Side-chain edits in a minibinder directed at glucose 1-dehydrogenase 2

The site on glucose 1-dehydrogenase 2 from Lentisphaerota posed a problem of mixed chemistry. Arginine and lysine side chains, which are costly to withdraw from water without a polar partner, lay beside loops rich in proline and other nonpolar residues. A 75-residue minibinder had to accommodate both kinds of surface. All structures and outcomes described here were computed, with no experimental measurement behind them.

Target sequence: MDLSGKKAAVTGAGRRIGSALARAFAARGARLALHYNRSEKGALALLEELGGTRAGHAVFQCDLADLPALRKTAPEFLKDASVLVNNASIFLRRTLGSETSEEAEKQFAINFTAPVELMRIFAACCGESPVIINMLDQGICRPDPASFSYALSKKALADATRAAALQLAPRIRVNGIAPGPVLPPPELPFSTMEKTLRSVPLGKPVSLDDLCAGAVFLAENESMTGAILYIDGGQSLGKPSVS

Starting binder sequence: DDLDDFTEETFYEYMLLLRLPGAEESFDVDNNIATLDVTGVEDDDKPALLELFEYARRRAEIANDDDDPIKFILR

This is the structural model for those sequences.
């Protein structure tokens, strides 16, 4: 699918990964619908950078944990969109024994329930050559007891990606990306990440440019549905055996 | 490369960079407080998490207006 002149909707677009995804689609000639909840300055700065509403871009504020507000906002956010990127999420590091039910509910509401609702609304009002890209986590391949409900919410979205791909075929493609660690600008010392990077076969953090190239590839490749791209330096494969 | 703002969402995104077990992050939106609790963290893992928490604090200072600064509390 040619992205030029198409509409791409990106959730969590006011921050680092979401902003980069939005820039990558805009570089292909897409008009952006930029969702944010609390990162207003980042979303408005990105809107201005891309050429503003005059260039066909727009911003949409919504708390994804507020399903009634989501249902009011999503029709205009998604109307005639060819691409939906479910990127917004939260992370709470809690074990089964340490989490509260309210924390678990919030993680599922933002990481699973809202993306599924957006997929449902997108299917009803999308434009030409529609595709959904769900941002997952490389840890979906294994149990994660240290981040109990976070991991389960991402696994649920991974399964929903595959199920929706079957349900919405042949009209709508649905794919996912399971990223490894993407570092912010290089003020964070490499030594801080050393233990984590030893679990990554390629020994490096994920390139933000490579992550965005993967998202554009999934949007343009009309032969792909139900695919989950692990862009994680091999982290999901686990550590090599110790010698 | 500079952040335009630092929010609850930014804080959680940064904490995800180190998946080390035993730490517990929280953000009190009403009082603008970011907390990292490391009391359950293995001693060998604490230095990296403390460094990440300090990194987040510095980024918040750069990004945000002094009118309502985020308090960073380590436990």

Each trial edited the best design so far, called the incumbent, and was compared with it. Edited residues always belonged to the binder.

Trial 1. Glu51 to Lys and Tyr55 to Arg altered the second helix. Glu51 had hydrogen-bonded to target Thr192, while Tyr55 had rested against target Pro184, Glu187 and Leu188 and bonded to the Pro185 backbone. The model estimated that the pair greatly diminished binding, and the starting design was retained. Lys51 found no steady partner, and Arg55 lay against target Leu188 and Pro189. Losing an aromatic ring from this proline-rich loop was a plausible cost, although the edits were not separated.

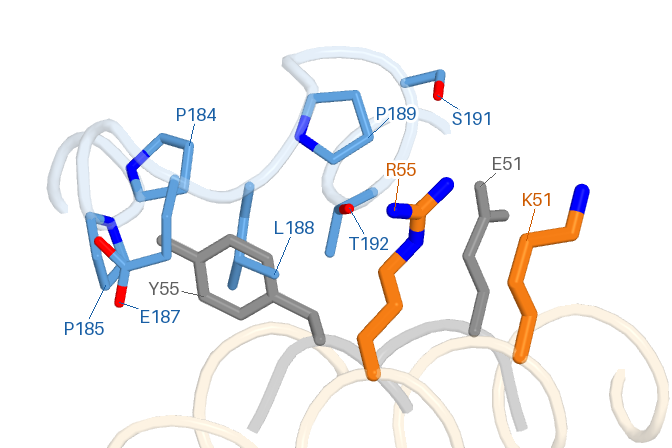
Tyr55 to Arg and Glu51 to Lys near target Pro184, Leu188 and Thr192, with old side chains gray, new ones orange and target residues blue. These views use one predicted model apiece and draw its polar contacts as dashes; a bond that most other predictions lack is treated as absent in the text.

Trial 2. Leu16 to Ile, in the first helix, accompanied Leu52 to Ile, in the second. Leu16 had touched target Phe91 and Tyr150, and Leu52 target Leu188. The predicted interaction lost much of its strength against the incumbent, which stayed. Both isoleucines kept these partners, but binder Glu13 lost its salt bridge to target Arg16, and binder Tyr14 and Leu17 lost nonpolar contacts. Branching close to the backbone may have disturbed the seating of the helices.

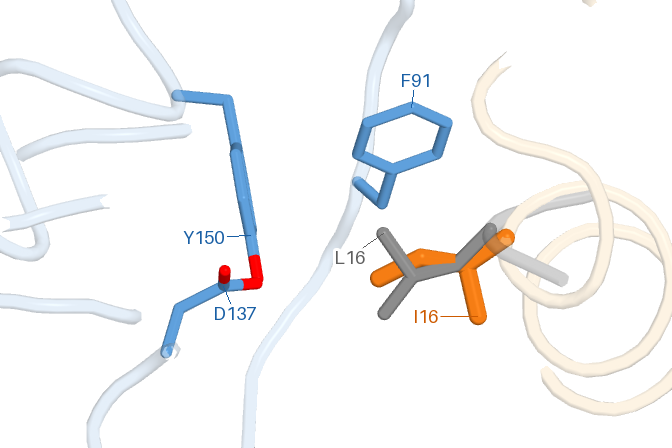
Leu16 to Ile beside target Phe91, Asp137 and Tyr150.

Trial 3. Glu13 to Lys was paired with Leu52 to Phe. Glu13, in the first helix, had formed salt bridges with target Arg15 and Arg16, and Leu52 had met target Leu188. Following these edits, the binder was predicted to bind far more weakly, and neither was kept. The variant could not be placed reliably on the target. Repulsion between lysine and the arginines was a likely contributor, though the bulkier phenylalanine may also have interfered.

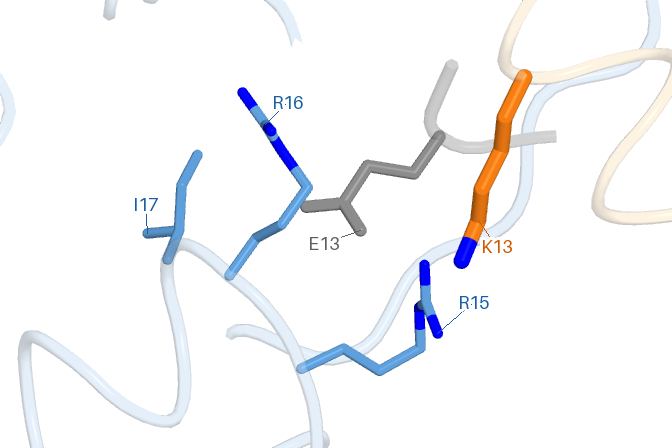
Glu13 to Lys with target Arg15, Arg16 and Ile17.

Trial 4. The edits were Glu9 to Gln and Glu25 to Leu. From the first helix, Glu9 had paired with target Arg15, touched Arg38 and hydrogen-bonded to Ser39. From the first strand, Glu25 had lain along the target loop from Phe91 to Arg94, forming a salt bridge with Arg93. Predicted affinity sank far below that of the incumbent, which remained. No dependable binding geometry emerged. Each edit removed a carboxylate from an arginine, suggesting a loss of charge complementarity.

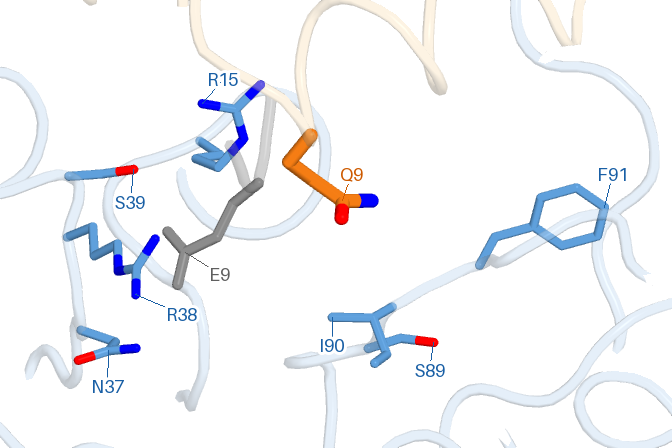
Glu9 to Gln among target Arg15, Asn37, Arg38 and Ser39.

Trial 5. Leu16 to Pro was combined with Ser26 to Asn. Leu16 had contacted target Phe91 and Tyr150, whereas Ser26, on the strand, had only grazed target Arg94. Built into the incumbent, the edits sharply loosened modelled binding and were discarded. Asn26 hydrogen-bonded to target Arg94, and Pro16 retained only target Phe91. Proline lacks the amide hydrogen used in helical bonding and may have distorted the first helix.

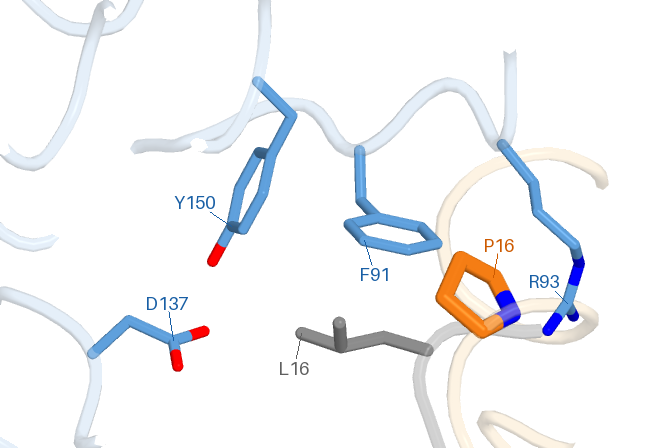
Leu16 to Pro near target Phe91, Arg93 and Tyr150.

Trial 6. Leu18 to Lys was made with Glu25 to Asp. Leu18, in the loop after the first helix, had leaned on target Thr192 and Met193 while its backbone bonded to target Arg93, the salt-bridge partner of Glu25. The computed affinity trailed that of the incumbent by a wide margin, and the variant was dropped. Its placement was too uncertain to assign contacts. A positive charge near target Met193 and Arg93 may have been unfavorable, but its effect could not be separated from that of the shorter acid.

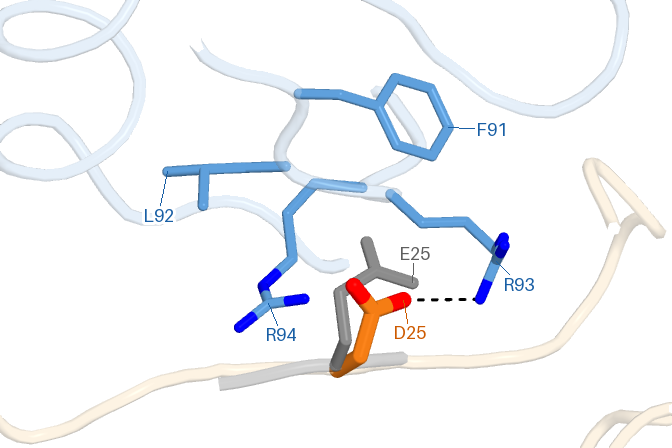
Glu25 to Asp beside target Phe91, Leu92, Arg93 and Arg94.

Trial 7. Glu8 to Asp accompanied Glu25 to Trp. Glu8, in the first helix, had bridged target Arg38 and Lys106, and Glu25 had paired with target Arg93. The model estimated that binding was essentially unchanged, so the incumbent stood. The binder shifted, with Asp8 holding only target Arg38 and Trp25 lying against target Phe91 and Arg93. Aromatic packing and new hydrogen bonds to that loop's backbone may have offset the lost salt bridges.

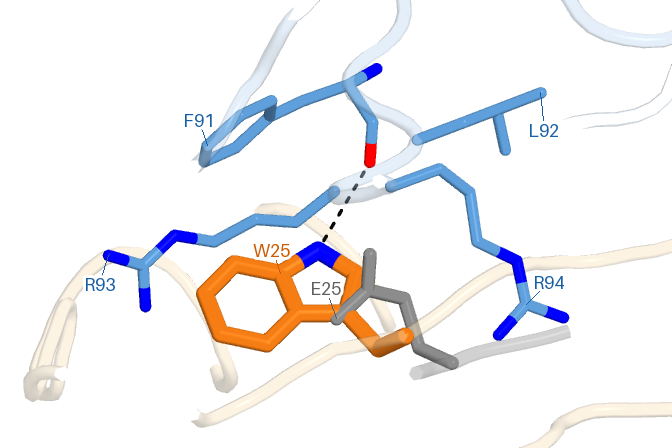
Glu25 to Trp along the target loop from Phe91 to Arg94.

Trial 8. Asp4 to Leu was paired with Leu16 to Ala. Asp4, in the amino-terminal loop, had rested on target Lys41 and Gly42, and Leu16 on target Phe91 and Tyr150. The predicted interaction gained strength, and this variant became the incumbent. Leu4 kept the same partners, while Ala16 touched only target Phe91. Binder Pro21 gained contact with target Ala146, although binder Tyr14 and Leu17 left target Pro184. Leucine may have suited the hydrocarbon stem of the lysine, or alanine may have eased the fit of the helix, but the contacts did not clearly explain the gain.

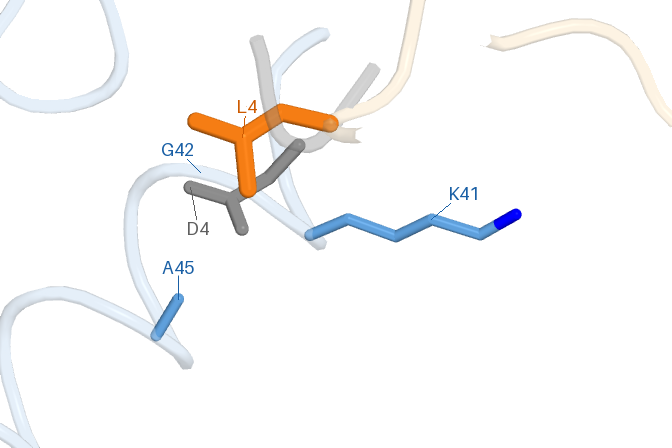
Asp4 to Leu near target Lys41, Gly42 and Ala45.

Trial 9. Glu13 to Arg and Glu24 to Ser were introduced into the new incumbent. There, Glu13 had formed a salt bridge with target Arg15, and strand residue Glu24 a hydrogen bond with target Ser98. Following the edits, the binder was expected to bind much more weakly, and both were rejected. Arg13 sat close to target Arg16, and Ser24 scarcely reached target Arg94. As in trial 3, a positive charge facing these arginines was a probable liability.

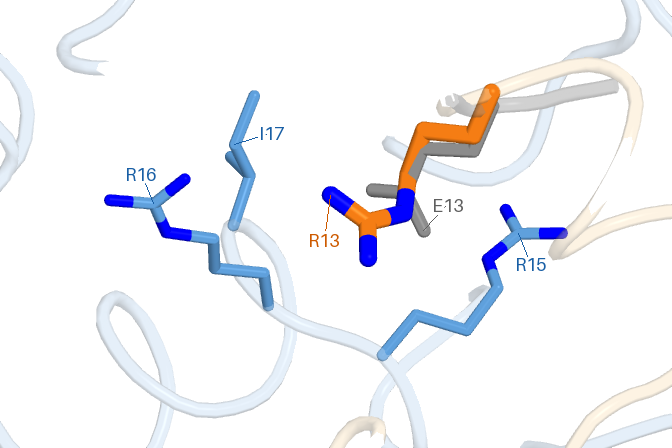
Glu13 to Arg with target Arg15, Arg16 and Ile17.

Trial 10. Arg19 to Glu was combined with Leu52 to Val. Loop residue Arg19 had lain on target Phe91 and paired with Asp137, while Leu52 had touched target Leu188. Predicted affinity fell below that of the incumbent, which was kept. Val52 preserved its contact, but Glu19 turned to target Thr196 and Gln235. These new polar contacts apparently did not repay the lost salt bridge, though valine's poor helix propensity could also have mattered.

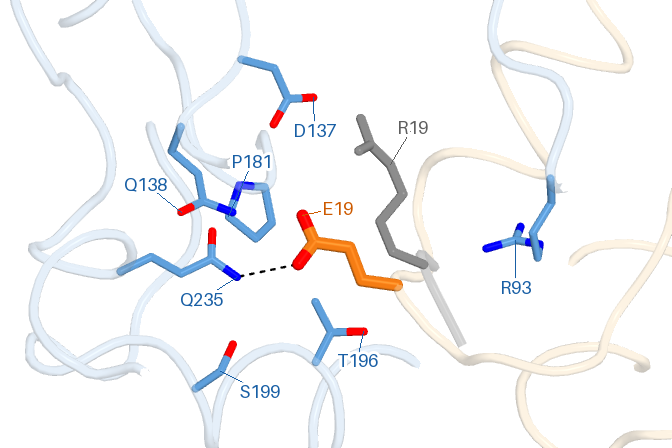
Arg19 to Glu among target Arg93, Asp137, Thr196 and Gln235.

Trial 11. Glu25 to Asp was made with Leu49 to Phe. Glu25 had engaged target Arg93 and Arg94, whereas Leu49, in the second helix, had only brushed target Arg93. Placed in the incumbent, the edits greatly loosened predicted binding and were not carried forward. No trustworthy complex was obtained, so contacts offered no explanation. The larger ring might have crowded the binder's own fold.

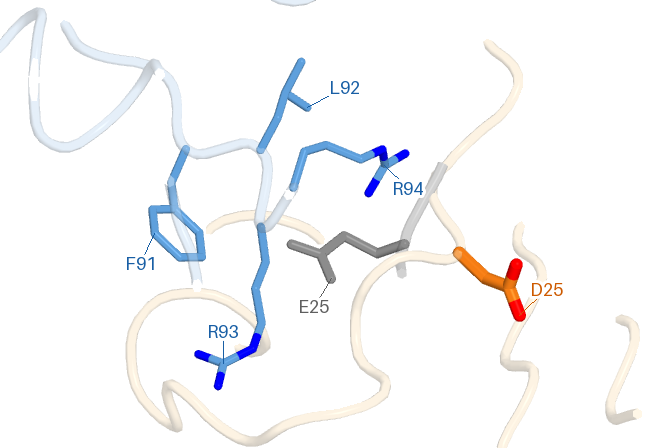
Glu25 to Asp near target Phe91, Arg93 and Arg94.

Trial 12. Pro21 to Tyr accompanied Glu25 to Trp. Loop residue Pro21 had touched target Ala146, and Glu25 had held target Arg93 by a salt bridge and a hydrogen bond. The computed affinity lagged far behind that of the incumbent, which remained. The binder's position was unresolved. Because Trp25 had been tolerated in trial 7, suspicion fell on the loss of proline's loop rigidity, although the surrounding sequence also differed.

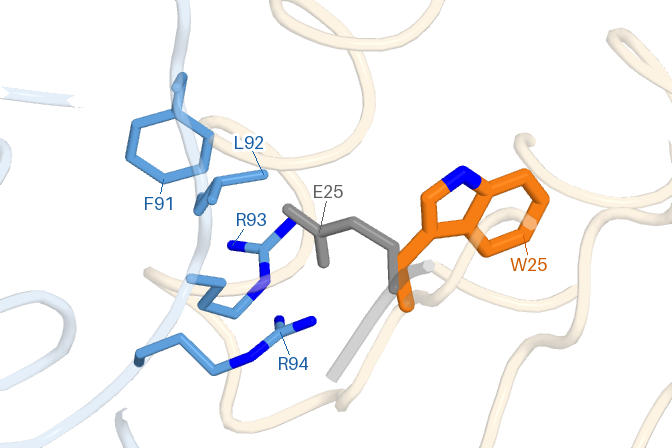
Glu25 to Trp beside target Phe91 to Arg94, with the variant superimposed on the earlier design's pose.

Trial 13. Leu4 to Tyr was paired with Glu25 to Gly. Leu4 had contacted target Lys41 and Gly42, and Glu25 target Arg93 and Arg94. The model estimated that the edits diminished binding, and they were set aside. Tyr4 additionally reached target Ala45, but Gly25 kept only its backbone bond to target Arg94. Binder Met15 and Leu18 also lost backbone bonds to target Arg93, suggesting that a side chain at position 25 helped to orient that arginine.

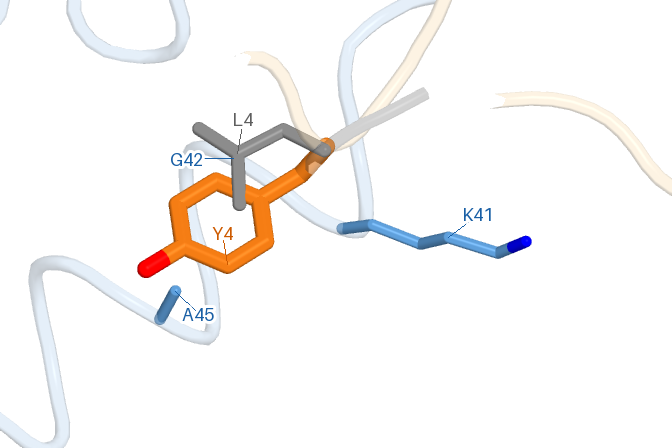
Leu4 to Tyr near target Lys41, Gly42 and Ala45.

Trial 14. The edits were Glu8 to Tyr and Glu51 to Phe. Glu8 had paired with target Arg38 and Lys106, and Glu51 had hydrogen-bonded to target Thr192. The modelled interaction lost strength, leaving the incumbent in place. Tyr8 lay against target Arg38, and Phe51 against target Leu188, Pro189 and Thr192. Aromatic packing seemed an inadequate substitute for the polar interactions at one or both positions.

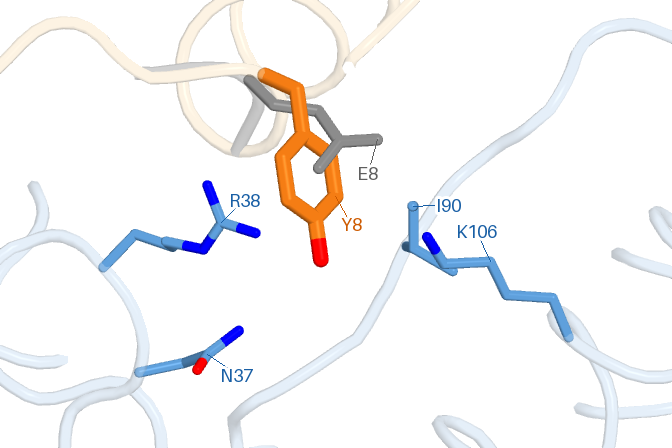
Glu8 to Tyr among target Asn37, Arg38, Ile90 and Lys106.

Trial 15. Glu24 to Lys and Glu25 to Asp changed adjacent strand residues. Glu24 had hydrogen-bonded to target Ser98, and Glu25 had engaged target Arg93 and Arg94. Following these edits, the binder was predicted to bind more strongly, and both were adopted. Asp25 preserved the salt bridge to target Arg93 and the backbone bond to Arg94. Lys24 lay against target Arg94 despite their like charges, so charge pairing did not explain the gain. Binder Tyr14 and Leu17 regained target Pro184, which may have contributed. The result also suggested that Asp25 alone had not caused the losses in trials 6 and 11.

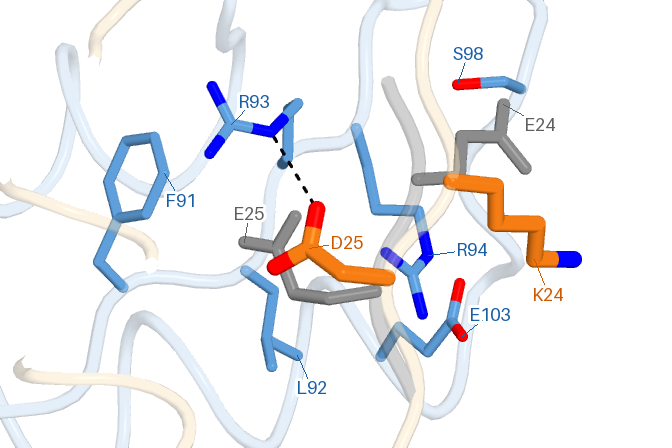
Glu25 to Asp and Glu24 to Lys near target Arg93, Arg94, Ser98 and Glu103.

The best design overall came from trial 15 and carried Asp4 to Leu, Leu16 to Ala, Glu24 to Lys and Glu25 to Asp. It was predicted to bind more strongly than the starting design, and its interface was modelled with confidence.

Final binder sequence: DDLLDFTEETFYEYMALLRLPGAKDSFDVDNNIATLDVTGVEDDDKPALLELFEYARRRAEIANDDDDPIKFILR

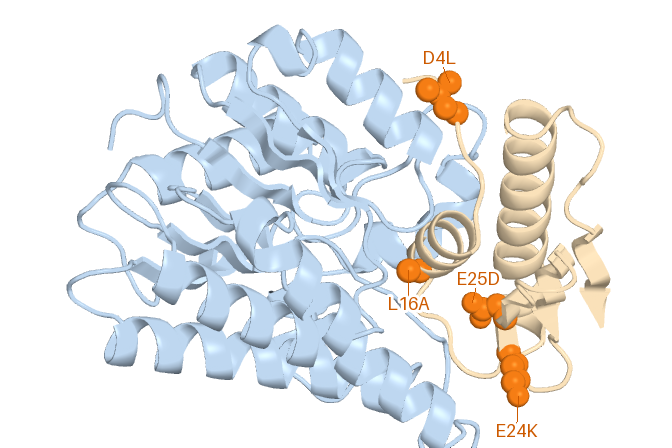
The whole final complex, with the target pale blue, the binder pale orange and side chains that differ from the start as orange spheres.

Because all edits came in pairs, preferences at single positions remained inferences. The predictions favored an acidic first helix, with binder Glu8 facing target Arg38 and Lys106, binder Glu9 facing target Arg15, and binder Glu13 facing target Arg15 and Arg16. They also favored surrounding target Arg93 with the backbone of binder residues 15, 18 and 20 and an acid at position 25, where tryptophan was tolerated in one setting. Binder Arg19 supplied the positive partner for target Asp137. Along the target stretch from Pro184 to Met193, the preferred designs kept aromatic Tyr14 and Tyr55, nonpolar Leu17 and Leu18, and hydrogen-bonding Glu51. Binder Leu4 with Ala16, and Lys24 with Asp25, were favored as pairs.

The predictions disfavored variants with a positive charge at binder position 13, 18, 51 or 55, an acid at 19, a neutral residue at 8 or 9, or glycine or leucine at 25. Variants with proline or isoleucine at 16, or with replacements for Pro21, Leu49 or Leu52, likewise fared poorly.